A phenylalanine in a loop, next to a proline, marks this binding site on a gamma-glutamylcyclotransferase family protein from Brachionus. The binder is a helical miniprotein of 76 residues that meets the site with its second and third helices.

Target sequence: MPSESNKKPLIKAFFYGTLKRNEPNHNQLKDLKVTFLSEAITVDKYPLIIASDYNIPFLLNKKGYGKHVHGELYLIDDEAKKFLDEFEGVHENLYSDMFIEVVDKKNNQVQRVCAYLLNNFKQDLLDENAVLFENYSSVNPFHKTYEKHKDTPENSACVYNAVKEI

Starting binder: MEEEKKIEQELKEMMREFRERRRSENAGKFAEKLIERLKKLYRKAGNNKELKKELLKLYNRVMDFYSEYFLKKAKQ

A model of the two together, with the target as the first chain:
């Protein structure tokens, strides 16, 4: 049996978009060591928008602007984190993995958790026409439907160019 | 349109209900019901952009209240 010195600590992660239960990309978690913990709400306000030609939810790193964002807490291992970093394009500077504070709705405790936020984003994403959400849902009528079949690695440059400032 | 007037009337009623019931014991459950009603009306509003804006405004106010409800519980 491996010793405890060979184990890496588990990570709390906050998902606010397509990875949530009953959302289009939740099945990406099926072969990973990922455990649902609870629903959660961000302690600070952040802009949650729908952007790009594929209608992707982005949580923007502009603390204090927007809404308290609803999402889900998960416990993940290091291998799951590596997969999710690739899935979210962290190494291509699309999303950045960051720690934020959330309230765990099950026990009402504040927790510091990993989340994927958009840095260095185009300022016009937050213009006068921007709609800022508190909750993403693929069946929510207030935003356009995510184009899952077009959100592929081959099309990642399109997404990057739609939302990132050079 | 007559459908649009029905939606406008229900929107005014929900605004009144929200003002009256946001301090009630079941404010959280009440907010959840308003959110679902607002989603339904938004779908019915079709191409009426001004009505959709008003529905979205109330939706955002109710969602703000709902989030603050849980944040206050976390401070206790």
């Amino acid at each position: 049996m491996p010793s405890e010195s060979n184990k890496k600590p588990l990570i709390k992660a906050f998902f606010y978009g397509t990875l949530k239960r009953n959302e289009p990309n939740h099945n990406q978690l099926k072969d990973l060591k990922v455990t649902f913990l609870s629903e959660a709400i961000t302690v600070d306000k952040y802009p949650l928008i729908i952007a790009s030609d594929y209608n992707i939810p982005f949580l923007l790193n502009k603390k204090g602007y927007g809404k308290h964002v609803h999402g889900e807490l998960y416990l993940i291992d290091d291998e799951a984190k590596k997969f999710l970093d690739e899935f979210e394009g962290v190494h291509e500077n699309l999303y950045s993995d960051m720690f934020i504070e959330v309230v765990d709705k099950k026990n009402n405790q504040v927790q510091r958790v990993c989340a994927y936020l958009l840095n260095n984003f185009k300022q016009d994403l937050l213009d006068e026409n921007a709609v800022l959400f508190e909750n993403y849902s693929s069946v929510n009528p207030f935003h356009k439907t995510y184009e899952k079949h077009k959100d592929t690695p081959e099309n990642s440059a399109c997404v990057y160019n739609a939302v990132k400032e050079i | 349109m007559e459908e649009e007037k029905k939606i406008e009337q229900e929107l005014k009623e929900m605004m009144r209900e929200f003002r009256e019931r946001r301090r009630s014991e079941n404010a959280g459950k009440f907010a959840e019901k308003l959110i679902e009603r607002l989603k339904k009306l938004y779908r019915k509003a079709g191409n009426n952009k001004e009505l959709k804006k008003e529905l979205l405004k109330l939706y955002n106010r109710v969602m703000d209240f709902y989030s603050e409800y849980f944040l206050k519980k976390a401070k206790q």

Every structure and binding change here is computed, and none has been checked by experiment. Each mutant is compared with the baseline, the best design so far.

## Mutant 1: A74M

Binder Ala74, on helix 3, rests against target Val103. If we introduce A74M, should we expect the binder to improve? No, expect a decline. The methionine cannot be placed reliably, but its longer side chain may crowd a spot that alanine fits.

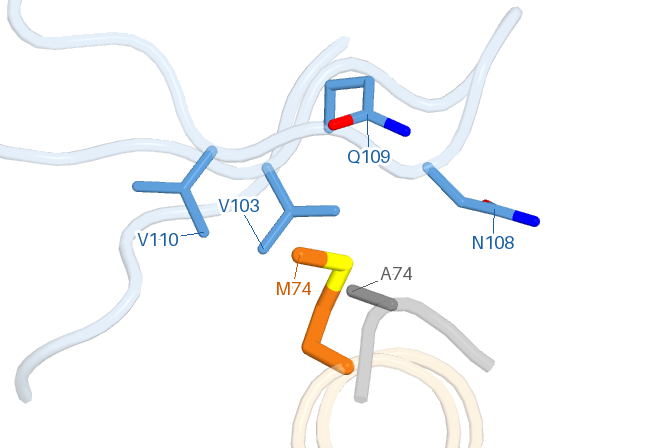
A74M beside target Val103, Asn108 and Val110, with the old side chain gray, the new one orange and target residues blue. Here and below, any dashes link polar atoms that lie close in one sampled model; the text follows the consensus of the predictions, so the two can differ.

## Mutant 2: D64Y

On helix 3, binder Asp64 forms a salt bridge with target Lys67 and a backbone hydrogen bond to the like-charged target Glu134. What's the likely effect of D64Y? Likely a loss in binding. The new contacts are uncertain, though a neutral ring cannot keep the salt bridge and may be too bulky.

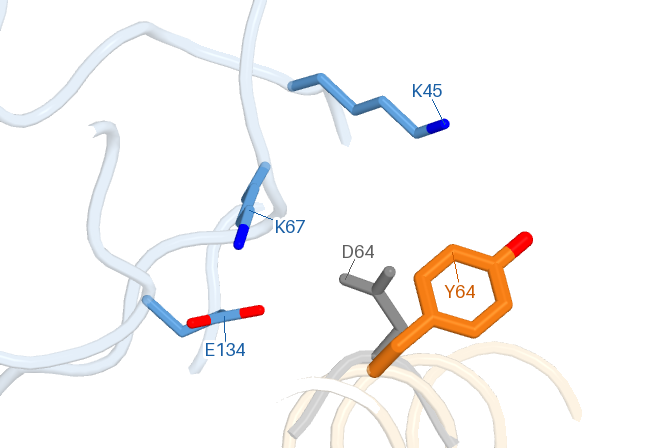
D64Y with target Lys45, Lys67 and Glu134.

## Mutant 3: Y59E

Binder Tyr59, on helix 3, lies against target Phe142, the loop phenylalanine. If we make Y59E, do we lose predicted affinity? Yes, it falls. No dependable structure emerges, but a charged carboxylate is plausibly a poor partner for a nonpolar ring.

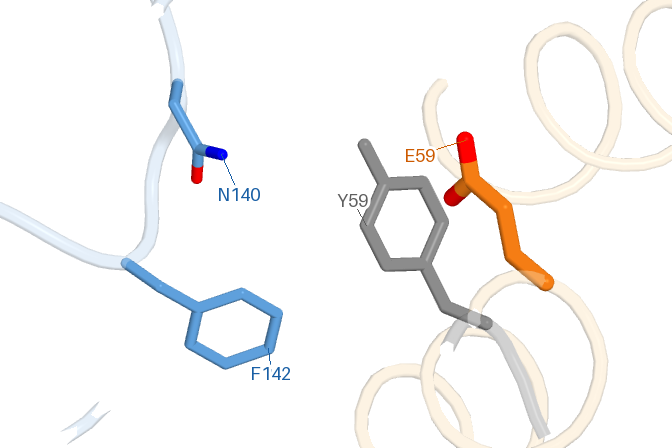
Y59E near target Asn140 and Phe142.

## Mutant 4: Y59Q

How would binding shift if the binder took on Y59Q, replacing that same partner of target Phe142 with a neutral amide? It would likely weaken. Glutamine's placement is unclear, yet the two losses together suggest that the missing ring matters, whatever the charge.

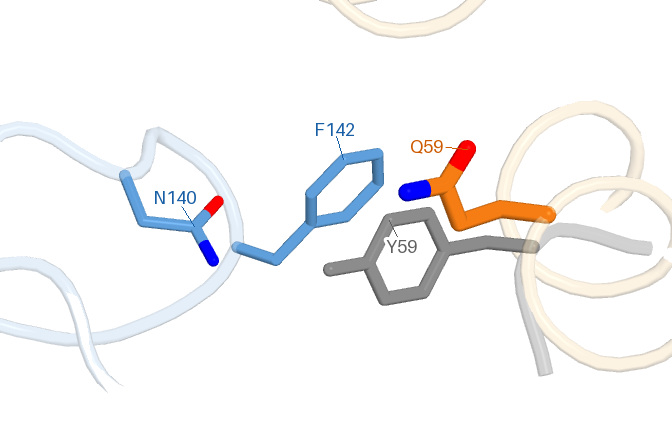
Y59Q near target Asn140 and Phe142.

## Mutant 5: L71A

Binder Leu71, on helix 3, touches target Val43 and His68. Should we expect L71A to improve the binder? No, expect weaker binding. The geometry is unresolved, but alanine's methyl group is probably too short to cover this patch.

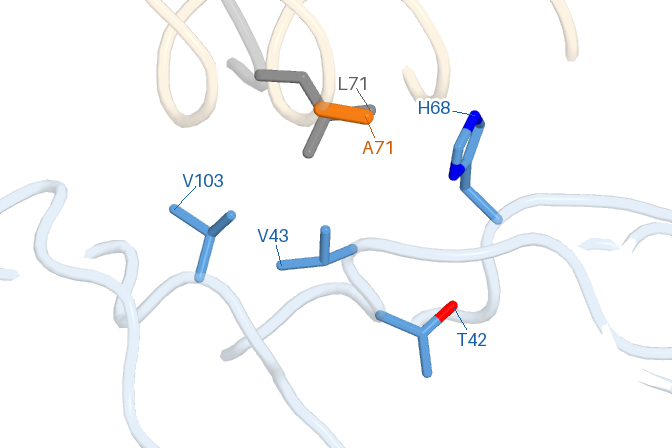
L71A with target Val43, His68 and Val103.

## Mutant 6: D64W

What's the likely effect of D64W, which replaces the binder aspartate beside target Lys67 and Glu134? Likely a drop in binding. The tryptophan has no trustworthy modelled position; like tyrosine, it may suit these charged neighbors poorly.

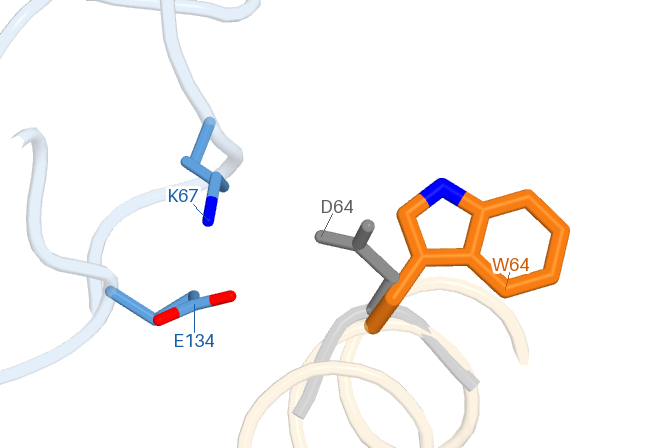
D64W with target Lys67 and Glu134.

## Mutant 7: R43K

From helix 2, binder Arg43 hydrogen-bonds to the backbone of target Val139 and leans on target Pro141. If we make R43K, do we lose predicted affinity? No, it stays about level, and the baseline keeps arginine. Lysine's contacts are uncertain, but another long, positive side chain may serve similarly.

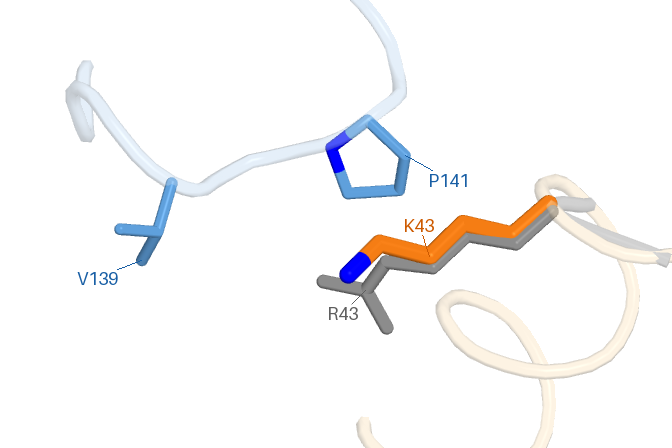
R43K overlaid on the baseline's pose, with target Val139 and Pro141.

## Mutant 8: N60Q

Binder Asn60, on helix 3, only grazes target Lys67 and Glu134. How would binding shift with N60Q? It would probably strengthen, and this mutant becomes the baseline. Gln60 makes a hydrogen bond to the backbone of target Leu132. One extra methylene apparently brings the same amide chemistry within reach of a partner.

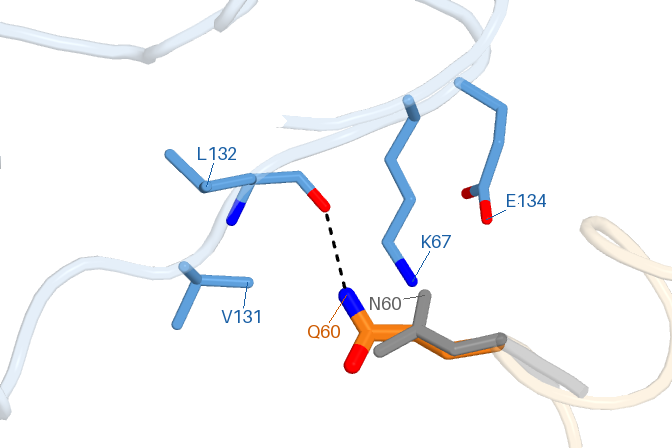
N60Q with target Lys67, Val131, Leu132 and Glu134.

## Mutant 9: D64R

Binder Asp64 still pairs with target Lys67, close to target Glu134. If we introduce D64R, should we expect an improvement? No, a decline is predicted. Arginine cannot be located with confidence. It might repel the lysine, although bulk, shared with tyrosine and tryptophan, could explain all three results.

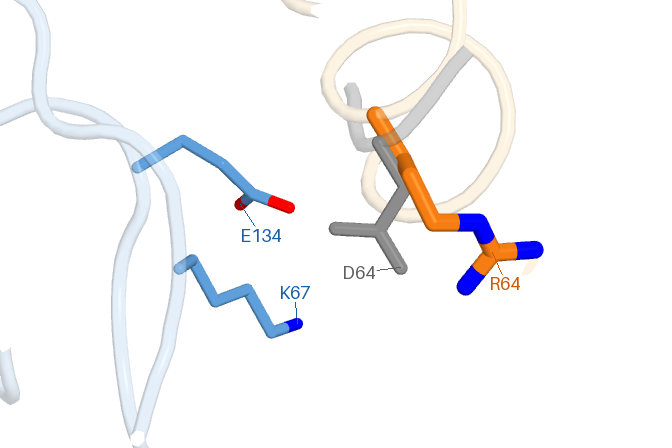
D64R with target Lys67 and Glu134.

## Mutant 10: L71K

In this baseline, binder Leu71 sits against target His68. What's the likely effect of L71K? Likely a large loss in binding. Without a reliable structure, we can only infer that burying a charge where leucine sat is costly.

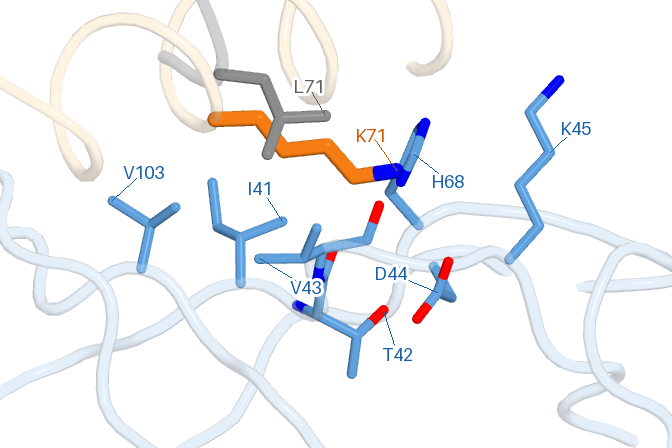
L71K overlaid on the baseline's pose, with target Val43, Lys45, His68 and Val103.

## Mutant 11: K73P

Binder Lys73, late in helix 3, just brushes target Asn108. If we make K73P, do we lose predicted affinity? Yes, it falls sharply. So faint a contact hardly explains this, and the mutant's arrangement is uncertain. Proline lacks the backbone NH needed for helical hydrogen bonding, so it may distort the stretch carrying binder Phe70, Leu71 and Ala74.

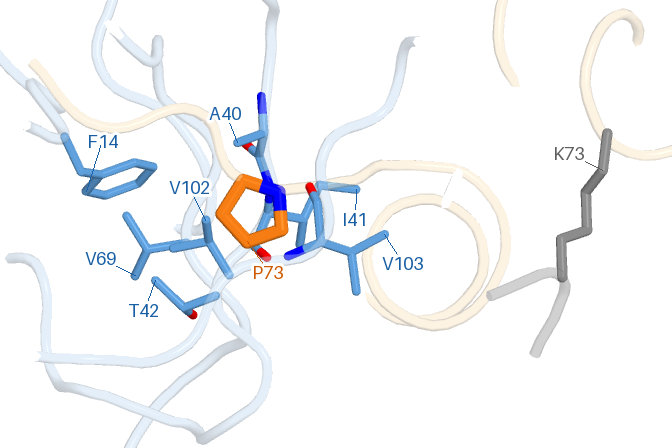
K73P overlaid on the baseline's pose, with target Ile41, Thr42 and Val103 among the residues drawn.

## Mutant 12: L38R

Binder Leu38, on helix 2, makes only glancing contact with target Phe142. How would binding shift if the binder took on L38R? It would likely weaken greatly. No clear binding geometry is available to explain why; perhaps leucine helps hold the binder's helices together in a way that arginine cannot.

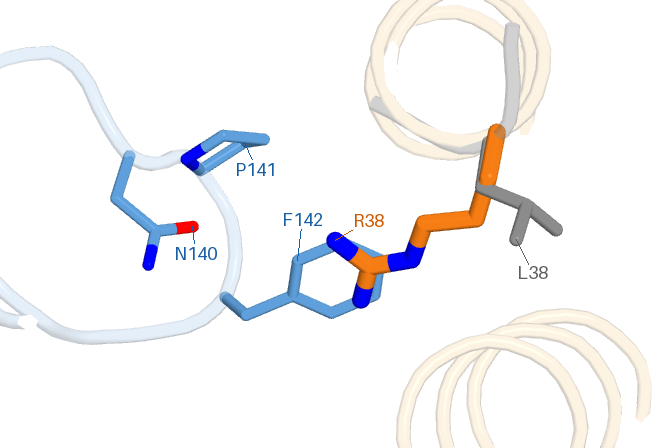
L38R overlaid on the baseline's pose, with target Asn140, Pro141 and Phe142.

## Mutant 13: L38W

Should we expect improvement from L38W, which swaps that leucine at the fringe of target Phe142 for a large aromatic? No, expect a steep decline. The structure is again unsettled, but hydrophobic character alone seems insufficient, and leucine's size and shape may be what count.

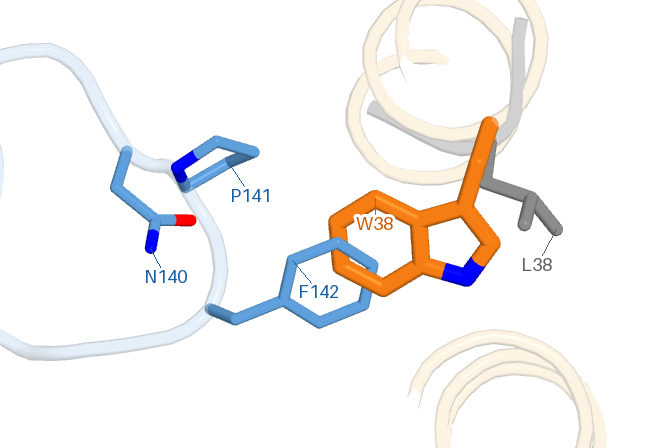
L38W overlaid on the baseline's pose, with target Asn140, Pro141 and Phe142.

## Mutant 14: L56F

Binder Leu56, on helix 3, contacts target Phe142. What's the likely effect of L56F? Likely a large gain in binding, so it joins N60Q in the baseline. Phe56 keeps that contact and also reaches target Val131 and Phe133, suggesting that its broad ring fills a hydrophobic patch that leucine only partly covers. Farther along the helix, binder Leu71 regains target Val43, and binder Lys73 settles against target Asn108.

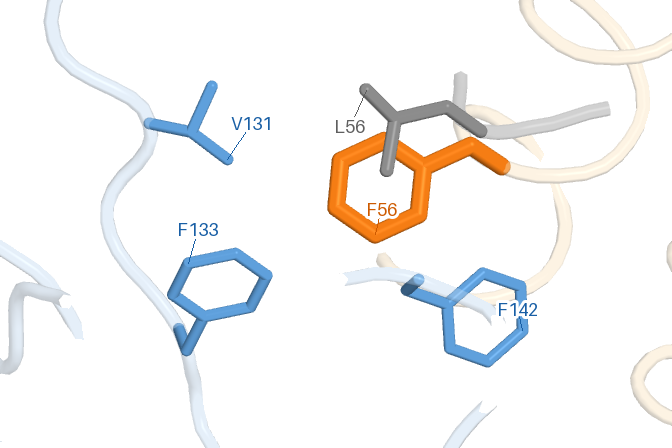
L56F with target Val131, Phe133 and Phe142.

## Mutant 15: L71I

Binder Leu71 now touches target Val43 and His68. If we make L71I, do we lose predicted affinity? No, we gain it, and the mutation is carried forward. Ile71 keeps both contacts and adds target Val103, probably because branching nearer the backbone fits this surface better.

Elsewhere, binder Lys73 leaves target Asn108. Binder Asp64 loses both its salt bridge to target Lys67 and its unfavorable closeness to target Glu134, so that bridge appears dispensable here.

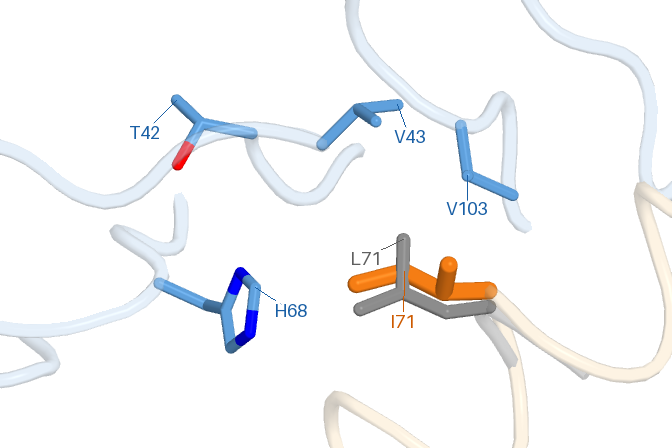
L71I with target Val43, His68 and Val103.

## Mutant 16: Y69W

Binder Tyr69, on helix 3, has no consistent contact with the target. How would binding shift with Y69W? It would probably not shift, and the baseline stands. Tryptophan finds no lasting partner either, which may explain the indifference, although binder Lys39 picks up a contact with target Phe142.

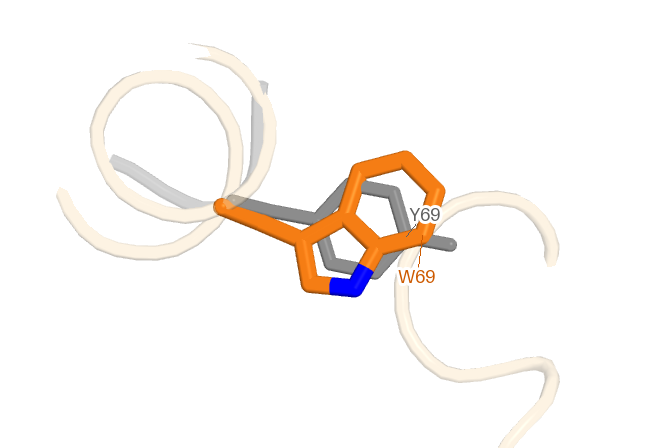
Y69W, with no target residue near enough to draw.

## Mutant 17: Y42R

Binder Tyr42, on helix 2, lies against target Pro141 and Phe142. If we introduce Y42R, should we expect the binder to improve? No, expect a decline, so tyrosine stays.

Arg42 keeps both contacts and adds a hydrogen bond to the backbone of target Pro141. Binder Leu38 and Lys39 gain contact with target Phe142, and binder Asp64 recovers its salt bridge, but binder Gln60 loses its hydrogen bond and packing with target Glu134. That loss, or the missing aromatic ring, may outweigh the additions.

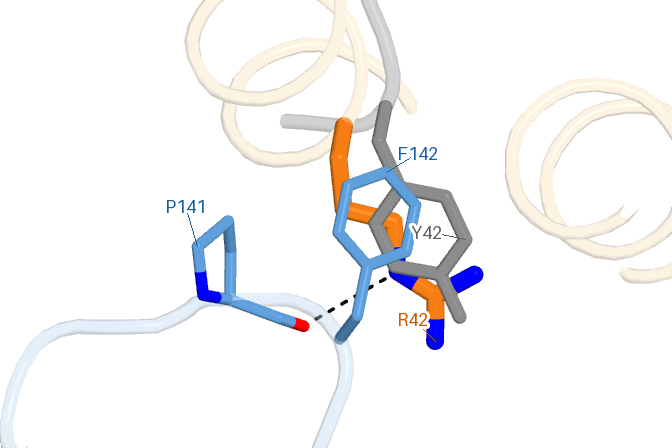
Y42R with target Pro141 and Phe142.

## What this target wants

The best design carries L56F/N60Q/L71I. It is predicted to bind far better than the start, and its interface is modelled with confidence.

Final binder: MEEEKKIEQELKEMMREFRERRRSENAGKFAEKLIERLKKLYRKAGNNKELKKELFKLYQRVMDFYSEYFIKKAKQ

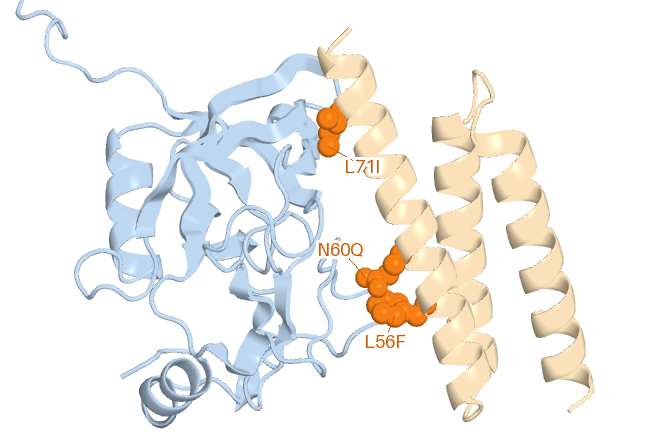
The final complex, with the target pale blue, the binder pale orange and the side chains changed by L56F/N60Q/L71I as orange spheres.

Around target Phe142, the predictions favor aromatic binder residues: Tyr42, Tyr59 and especially Phe56, which extends to target Val131 and Phe133. Nearby, binder position 43 accepts arginine or lysine.

In the polar middle of the site, they favor glutamine at binder position 60, long enough to hydrogen-bond to the target's Leu132 backbone and to its Glu134. Binder Ser67 and Glu68 hydrogen-bond to target His70 and His68, respectively, and binder Met63, Tyr66 and Phe70 add packing, though no mutant tests these five.

Toward target Val43 and Val103, the predictions favor a branched hydrophobic side chain at binder position 71, with isoleucine the best tried, and a small alanine at 74.

They argue against replacing the binder's rings at 42 and 59 with the polar chains tried, adding bulk at 64 or 74, and shrinking or charging 71. They also favor keeping binder Leu38 and avoiding proline at 73, since even residues that scarcely meet the target may support those that do.